# Substitutions in a minibinder against an archaeal PIG-L family deacetylase

Target, a PIG-L family deacetylase from Candidatus Helarchaeota archaeon: MVLTRIFFAPHEDDAVLSSGGLILHSLENGINVVIVYMTDGSACYLVNNMDVGKTLEEIAKIRKTEALQCCEVLCVPFSNIQFLEIPDQHLNEPQHFASALDIVKIILNSYSNIEAFVPVAKNPHPDHQATHDIVVKAVEELGIRREIPIYQYGLHRSIRGKADLKFKLTPEMVKKKIEAYNCHRSQKFIKVNDIAAQNDEERFKLLKR

Starting minibinder, 68 residues: MSEFDFYIIEALREMQKNGNGDPEEELRELMEEFGLTIEELEEIIENIAEFHPELREFREVIRRLKRR

Predicted complex (target, then binder):
Amino acid sequence: MVLTRIFFAPHEDDAVLSSGGLILHSLENGINVVIVYMTDGSACYLVNNMDVGKTLEEIAKIRKTEALQCCEVLCVPFSNIQFLEIPDQHLNEPQHFASALDIVKIILNSYSNIEAFVPVAKNPHPDHQATHDIVVKAVEELGIRREIPIYQYGLHRSIRGKADLKFKLTPEMVKKKIEAYNCHRSQKFIKVNDIAAQNDEERFKLLKR
Amino acid sequence: MSEFDFYIIEALREMQKNGNGDPEEELRELMEEFGLTIEELEEIIENIAEFHPELREFREVIRRLKRR
């Protein structure tokens, strides 16, 4: 039974920043990889006090294109990429939360041997916290909580203490991760992302059952 | 926005609201939480201060922390 790793990303750059090496490694070793982008990432300039002369709809289209280019570098098949397109900053609102929950349950039911990857809990970013909560709730409502591991990721070395899964990237993998992240041209003004993309160790903590 | 950008910006804003804390110690705690070197945090703060002018005071806080 083929293992499927499903990465739930609040925004278009979160999967490559947290897990680009693990994604490359998984695909290289015959593990199926699915990436689920929860929001459209459209508020990235607004929350940084920037006016780039584009509507939220235009920014969402740019970020979707960048995510597809990023996934191409990571070798993720197009058919394994899902965009829920919830408005950025609004995933925790009840109607959006409920809609995303229904879609995530459908996605989880499409695979039989799953490892799920979600942002760490207790996150001040509402979309990160909502992504974590949606996936956990979906797994519980489907009655599969005991059957699948849920791993929590951070972007840099933010998983403190003992990590339950640590993945060390080769220099070649780091170079490929950076290449994939560089497809996110709209995000290159954010220095912390450059630092995260250069990270040669990805850390994950198993969510206790 | 990435988790680090939002989290760091909100942490710095909270430090400003709570004016009773020791900002150097709070930055040290932030470094430990995210596994950041002082050089990495300095680069992040310089970048944040460019787009969030209200947070520029943390440039001097990190410089003081580096001198220790």

The site was built from target loops and helices. The binder's N-terminus and helix 1 lay against target His11, Val47, the Asn123–His128 stretch, Leu155 and Val192. Helix 2 and the following loop passed target Arg157 and Ser158. Helix 3 and the loop after it ran along target Phe189–Ile195 and reached Asn48–Met50.

Every structure and binding effect described here was predicted by computation, not measured. Each mutant was made from, and compared with, the best design so far, called the template.

## 1. S2K/F6Y/E40K

In the starting binder, Ser2 hydrogen-bonded to target Asn193, and Phe6 rested on target Pro124, His125 and Pro126. Binder Glu40 formed a salt bridge with target Arg157 and touched Ile195.

The mutant was a predicted loss and was dropped. It had no reliable pose from which to read contacts. A lysine at position 40 may have been repelled by the target's arginine, and one at position 2 may have been too long to replace serine, but neither was tested alone.

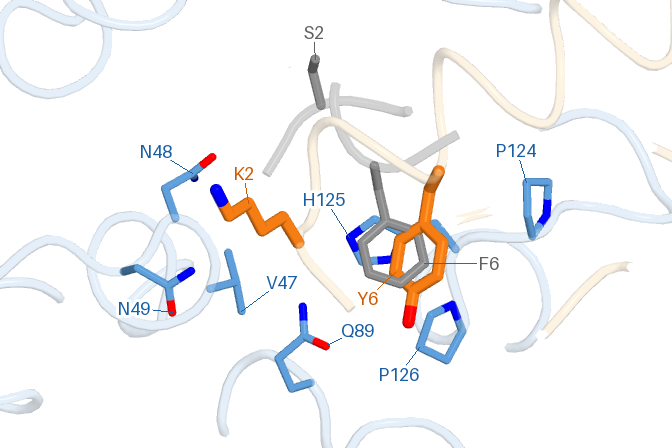
F6Y and S2K near target Asn48, Pro124, His125 and Pro126, with old side chains in gray, new ones in orange and target residues in blue. Here and below, any dashes link polar atoms that lie close in one sampled model; some don't hold up in repeat predictions, and the text doesn't count them.

## 2. S2L/L36T

Binder Ser2, the partner of target Asn193, was changed along with Leu36, a loop residue that only grazed target His156 and Arg157.

This pair was inferior by the score, and the model could not place it with confidence. Leucine has no hydroxyl to offer the target's asparagine, which could explain the result, although threonine might also have disturbed the binder's loop.

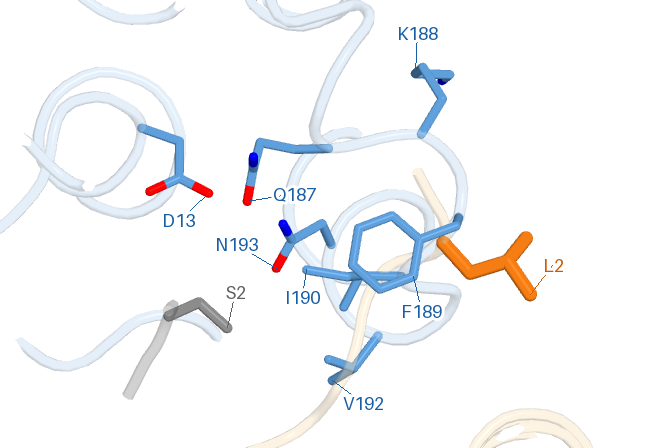
S2L, superimposed on the template's pose, near target Asp13, Ile190, Val192 and Asn193.

## 3. D5H/E32D/E33D

Binder Asp5, in helix 1, lay against target Ile190 and Val192. In helix 2, Glu32 brushed target Arg160, and Glu33 brushed target Arg157, Ser158 and Arg160.

The result was a large predicted gain, and this mutant became the template. His5 kept both hydrophobic neighbors and added a hydrogen bond to target Asn48. The shortened acids remained peripheral, and binder Phe6 lost its contact with target Pro126. Histidine was the likeliest contributor, since its ring suits a nonpolar surface better than a carboxylate does and can still hydrogen-bond, but the substitutions were not separated.

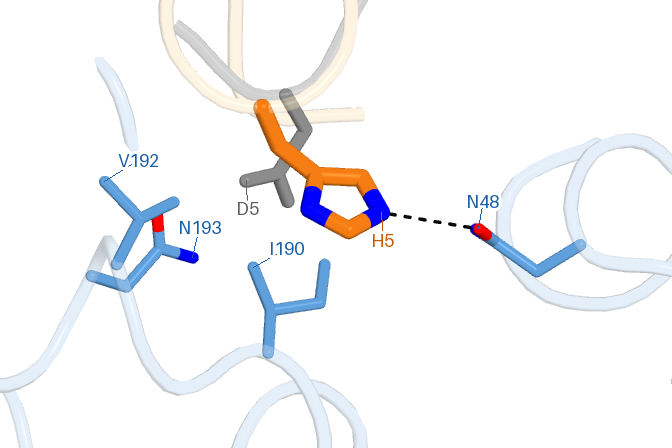
D5H with target Asn48, Ile190, Val192 and Asn193.

## 4. F6M/D32F

The template's Phe6 sat on target Pro124 and His125, while its Asp32 was only just within reach of target Arg160.

These substitutions were predicted to be severely damaging, and no dependable pose emerged. Flexible methionine may be a poor stand-in for a flat ring against proline and histidine. A phenylalanine at the probably exposed position 32 could also have been costly.

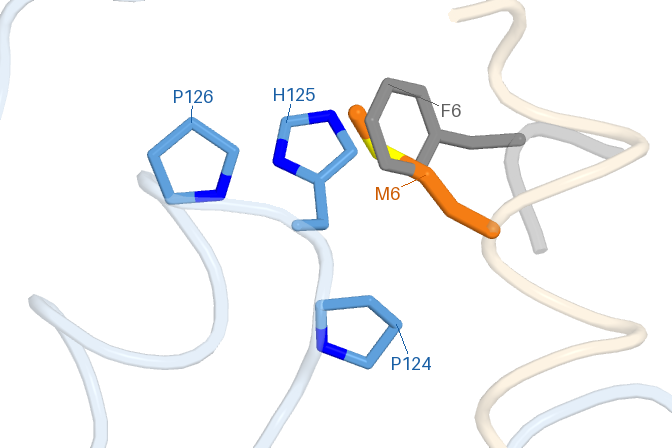
F6M beside target Pro124, His125 and Pro126.

## 5. G35W/N47D

Binder Gly35, in the loop after helix 2, made a backbone hydrogen bond to target Arg157. Binder Asn47, in helix 3, hydrogen-bonded to the backbone of target Phe189 and Lys191 and also leaned on that lysine.

A large predicted loss followed, with the binder's placement left uncertain. Aspartate matches asparagine in size but cannot donate a hydrogen bond to a backbone carbonyl. Tryptophan, for its part, may have strained a turn suited to glycine. Either change could have been enough.

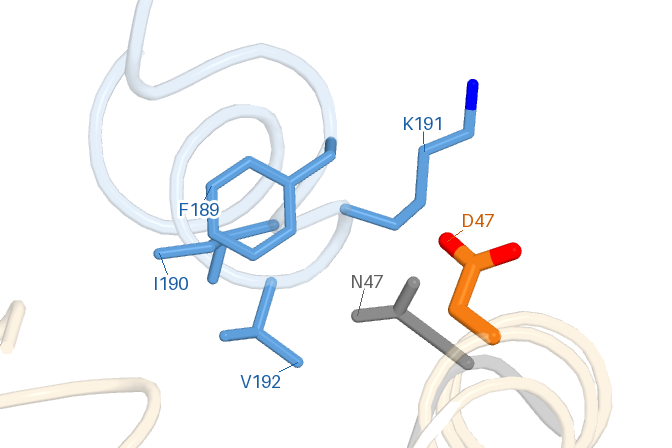
N47D beside target Phe189, Ile190, Lys191 and Val192.

## 6. M1H/S2R/E40A

Binder Met1 lay against target Val47, and its backbone hydrogen-bonded to target His11. Binder Ser2 bonded to target Asn193, and Glu40 contacted target Arg157 and Ile195.

By the score, the mutant was far inferior to the template, and it yielded no trustworthy pose. Every Ser2 replacement so far had been larger and had appeared in a losing mutant, suggesting a need for a small polar residue. The other substitutions confounded that reading, since alanine, for example, removed most of the side chain at position 40.

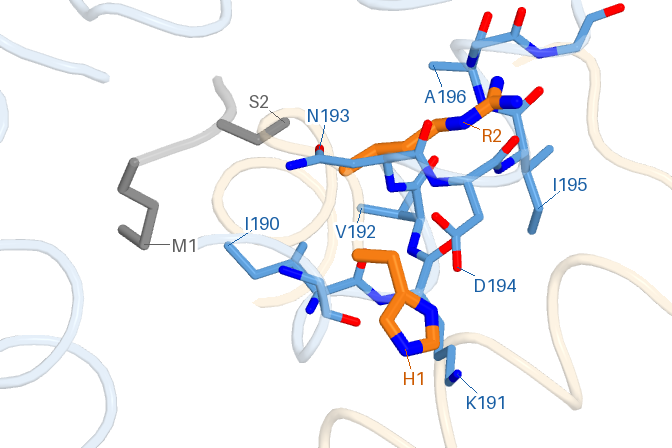
M1H and S2R, superimposed on the template's pose, near target Ile190, Val192, Asn193 and Ile195.

## 7. F4A/I44V

Binder Phe4 contacted target His156 and Val192, and binder Ile44 contacted target Val192 and Ile195.

Trimming both was predicted to be advantageous, and the mutant was carried forward as the template. Ala4 retained both neighbors, while Val44 kept only target Val192. Elsewhere in the binder, Leu36 reached target Ile195, Phe6 regained target Pro126, and the Met1 backbone bonded to target His128 as Glu3 lost its hydrogen bond to that residue. Less bulk around target Val192 may have let the binder settle more comfortably, though neither substitution could be credited alone.

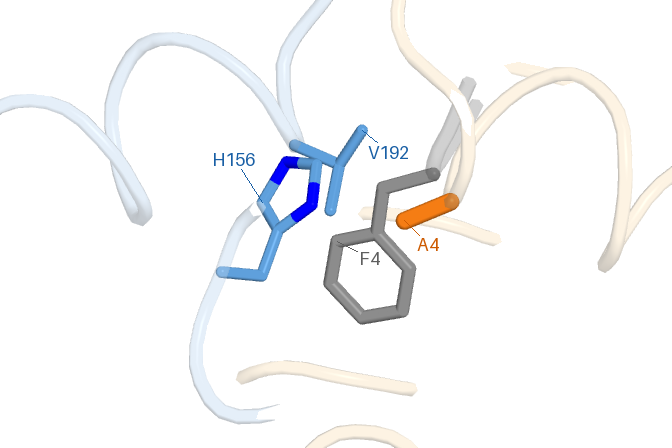
F4A with target His156 and Val192.

## 8. E3K/V44I

The template's Glu3 hydrogen-bonded to target Asn123 and lay against it and Leu155. Its Val44 touched target Val192.

The predicted loss was large, and the pose was unresolved. Isoleucine at position 44 had been compatible with earlier templates, so the charge reversal was the stronger suspect. Lysine cannot accept a hydrogen bond as glutamate does, and it may have fitted poorly beside target Asn123.

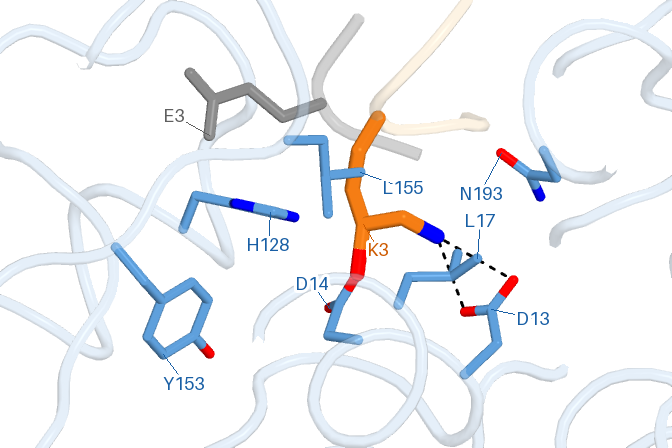
E3K near target Asp13, Asp14, His128 and Leu155.

## 9. D32E/N47V/H52T

Binder Asp32 skimmed target Arg160, and Asn47 bonded to the backbone of target Phe189 and Lys191. Binder His52, just beyond helix 3, hydrogen-bonded to target Asn48 and Asn49.

The combination was predicted to be strongly damaging. Val47 made only glancing contact with target Phe189, and Thr52 hardly reached the two asparagines. Binder Phe51 lost target Asn48, although Val44 picked up target Lys191. Since Glu32 restored the starting residue and stayed peripheral, the missing hydrogen bonds at positions 47 and 52 were the probable cause.

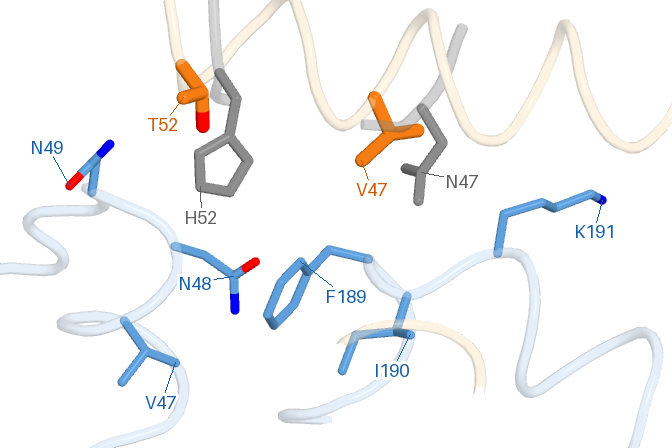
N47V and H52T near target Asn48, Asn49, Phe189 and Lys191.

## 10. M1Q/F6Y/R63K

Binder Met1 touched target Val47 and bonded through its backbone to target His11 and His128. Phe6 covered target Pro124 through Pro126, while the binder's Arg63, in helix 4, had no persistent target contact.

The substitutions were predicted to be tolerated, with no clear advantage, so the template was retained. Gln1 made only faint contacts, Tyr6 preserved the ring's packing, and Lys63 stayed off the interface. This suggested that F6Y had not been the main problem in mutant 1.

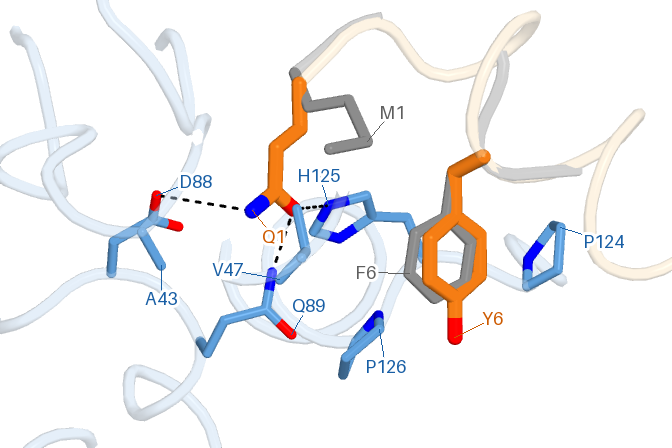
M1Q and F6Y near target Val47, Pro124, His125 and Pro126.

## 11. F34V/E40Q/E43F

Binder Phe34 rested on target Ser158. Binder Glu40 paired with target Arg157 and touched Ile195, and Glu43 lay along target Lys191 in a salt bridge.

The mutant was superior by the score and became the template. Val34 contacted target Leu155, Gln40 kept target Ile195, and Phe43 lay against target Lys191. Both salt bridges disappeared, as did the bond from binder Gly35 to target Arg157 and the contact of Phe6 with target Pro126. Nonpolar packing on the leucine and the lysine's aliphatic stem may have outweighed exposed ion pairs, though the contacts alone did not explain the gain.

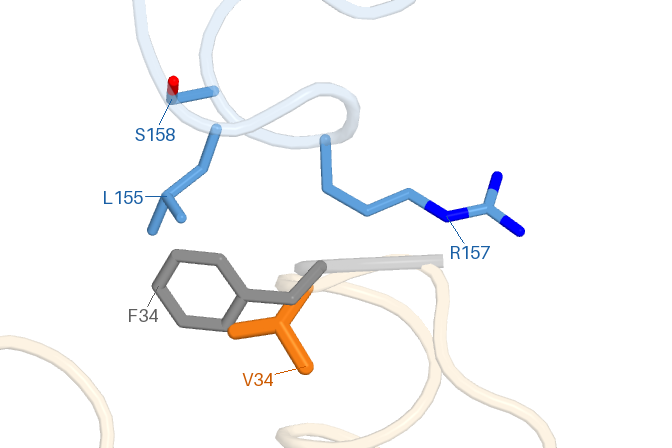
F34V with target Leu155, Arg157 and Ser158.

## 12. M1K/A4M/N47V

In this template, Met1 contacted target His11 and Val47, Ala4 touched target Val192, and Asn47 held the backbone of target Phe189 and Lys191.

This mutant gave a large predicted loss and no credible pose. It shared N47V with mutant 9, which pointed again to the missing amide. Lys1 or Met4 might have contributed, although position 4 had previously accommodated phenylalanine.

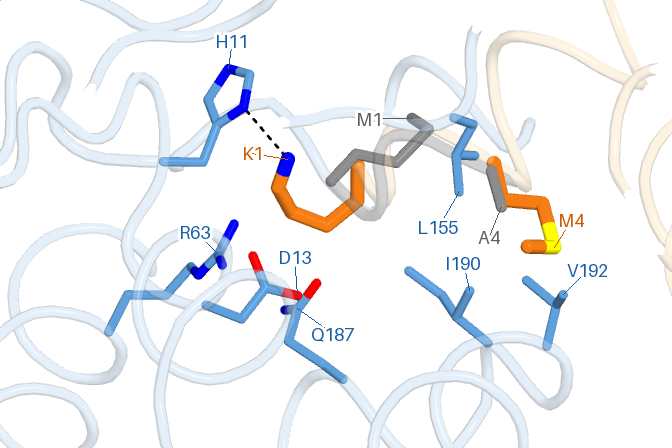
M1K and A4M near target His11, Asp13, Leu155 and Val192.

## 13. M1Q/F51H

Binder Met1 lay on target Val47 and bonded to target His11. Binder Phe51, at the end of helix 3, contacted target Asn48, Met50 and Phe189, and its backbone bonded to target Asn49.

Neither a gain nor a loss was predicted, and the template stood. Gln1 and His51 kept the backbone hydrogen bonds, but of the packing contacts only that with target Met50 remained. The backbone may matter more at these positions than the exact side chain.

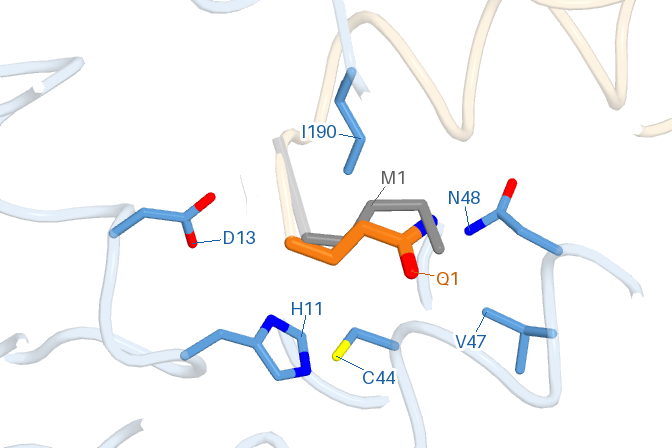
M1Q near target His11, Asp13, Val47 and Asn48.

## 14. F6Y/E14K/F51H

The template's Phe6 sat on target Pro124 and His125, and Glu14 had no lasting target contact. Its Phe51 touched target Asn48, Met50 and Phe189.

The mutant was level with the template by the score and was not adopted. Tyr6 additionally reached target Pro126, while His51 lost target Phe189 but kept its other contacts. Lys14 remained off the interface, which probably explained why its reversed charge was accommodated.

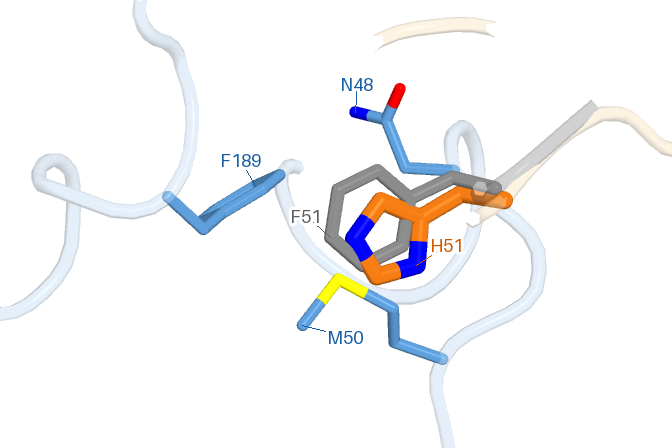
F51H with target Asn48, Met50 and Phe189.

## 15. F6Y/F51H

The same two binder rings were replaced with Glu14 left intact: Phe6 on target Pro124 and His125, and Phe51 on target Asn48, Met50 and Phe189.

The pair was predicted to be tolerated, leaving the template unchanged. Tyr6 again extended to target Pro126, and His51 kept target Met50 and the backbone bond to Asn49. Both positions appeared to accept a more polar aromatic ring.

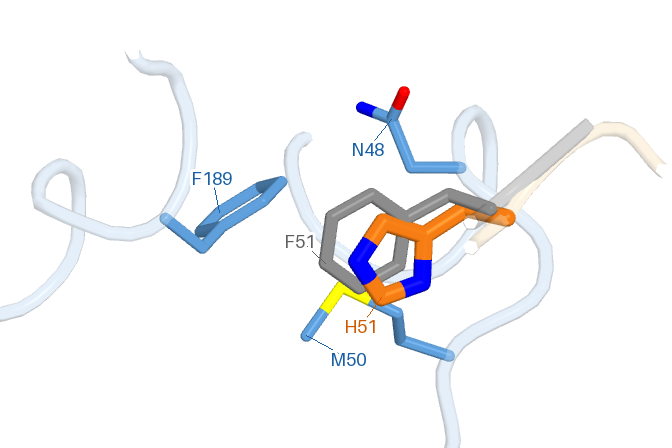
F51H beside target Asn48, Met50 and Phe189.

## The best design

Mutant 11 was the best overall. It carried F4A/D5H/E32D/E33D/F34V/E40Q/E43F/I44V, had a confidently modelled interface, and was a large predicted gain over the start.

Final sequence: MSEAHFYIIEALREMQKNGNGDPEEELRELMDDVGLTIEQLEFVIENIAEFHPELREFREVIRRLKRR

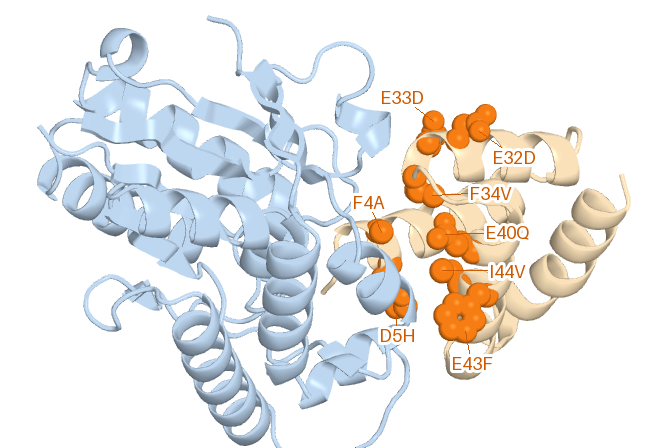
The whole final complex, with the target in pale blue, the binder in pale orange and side chains that differ from the start as orange spheres.

## What this target wants from a binder

The predictions favored keeping a set of polar anchors: binder Ser2 against target Asn193, Glu3 against Asn123, Asn47 against the Phe189 and Lys191 backbone, and His52 against Asn48. They also favored histidine at binder position 5, linking target Asn48 and Ile190.

For packing, they favored small nonpolar residues at binder positions 4 and 44 around target Val192, valine at 34 against Leu155, and phenylalanine at 43 along Lys191. Neutral glutamine served at binder position 40, beside target Ile195, without a salt bridge. Aromatic rings suited binder position 6 (phenylalanine or tyrosine, on target Pro124 and His125) and position 51 (phenylalanine or histidine, on target Met50). Position 1 accepted methionine or glutamine.

The predictions argued against enlarging binder Ser2, putting lysine at 3 or 40, replacing Asn47, and removing the ring at 6 or the glycine at 35. Because every mutant combined substitutions, each of these preferences remained an inference.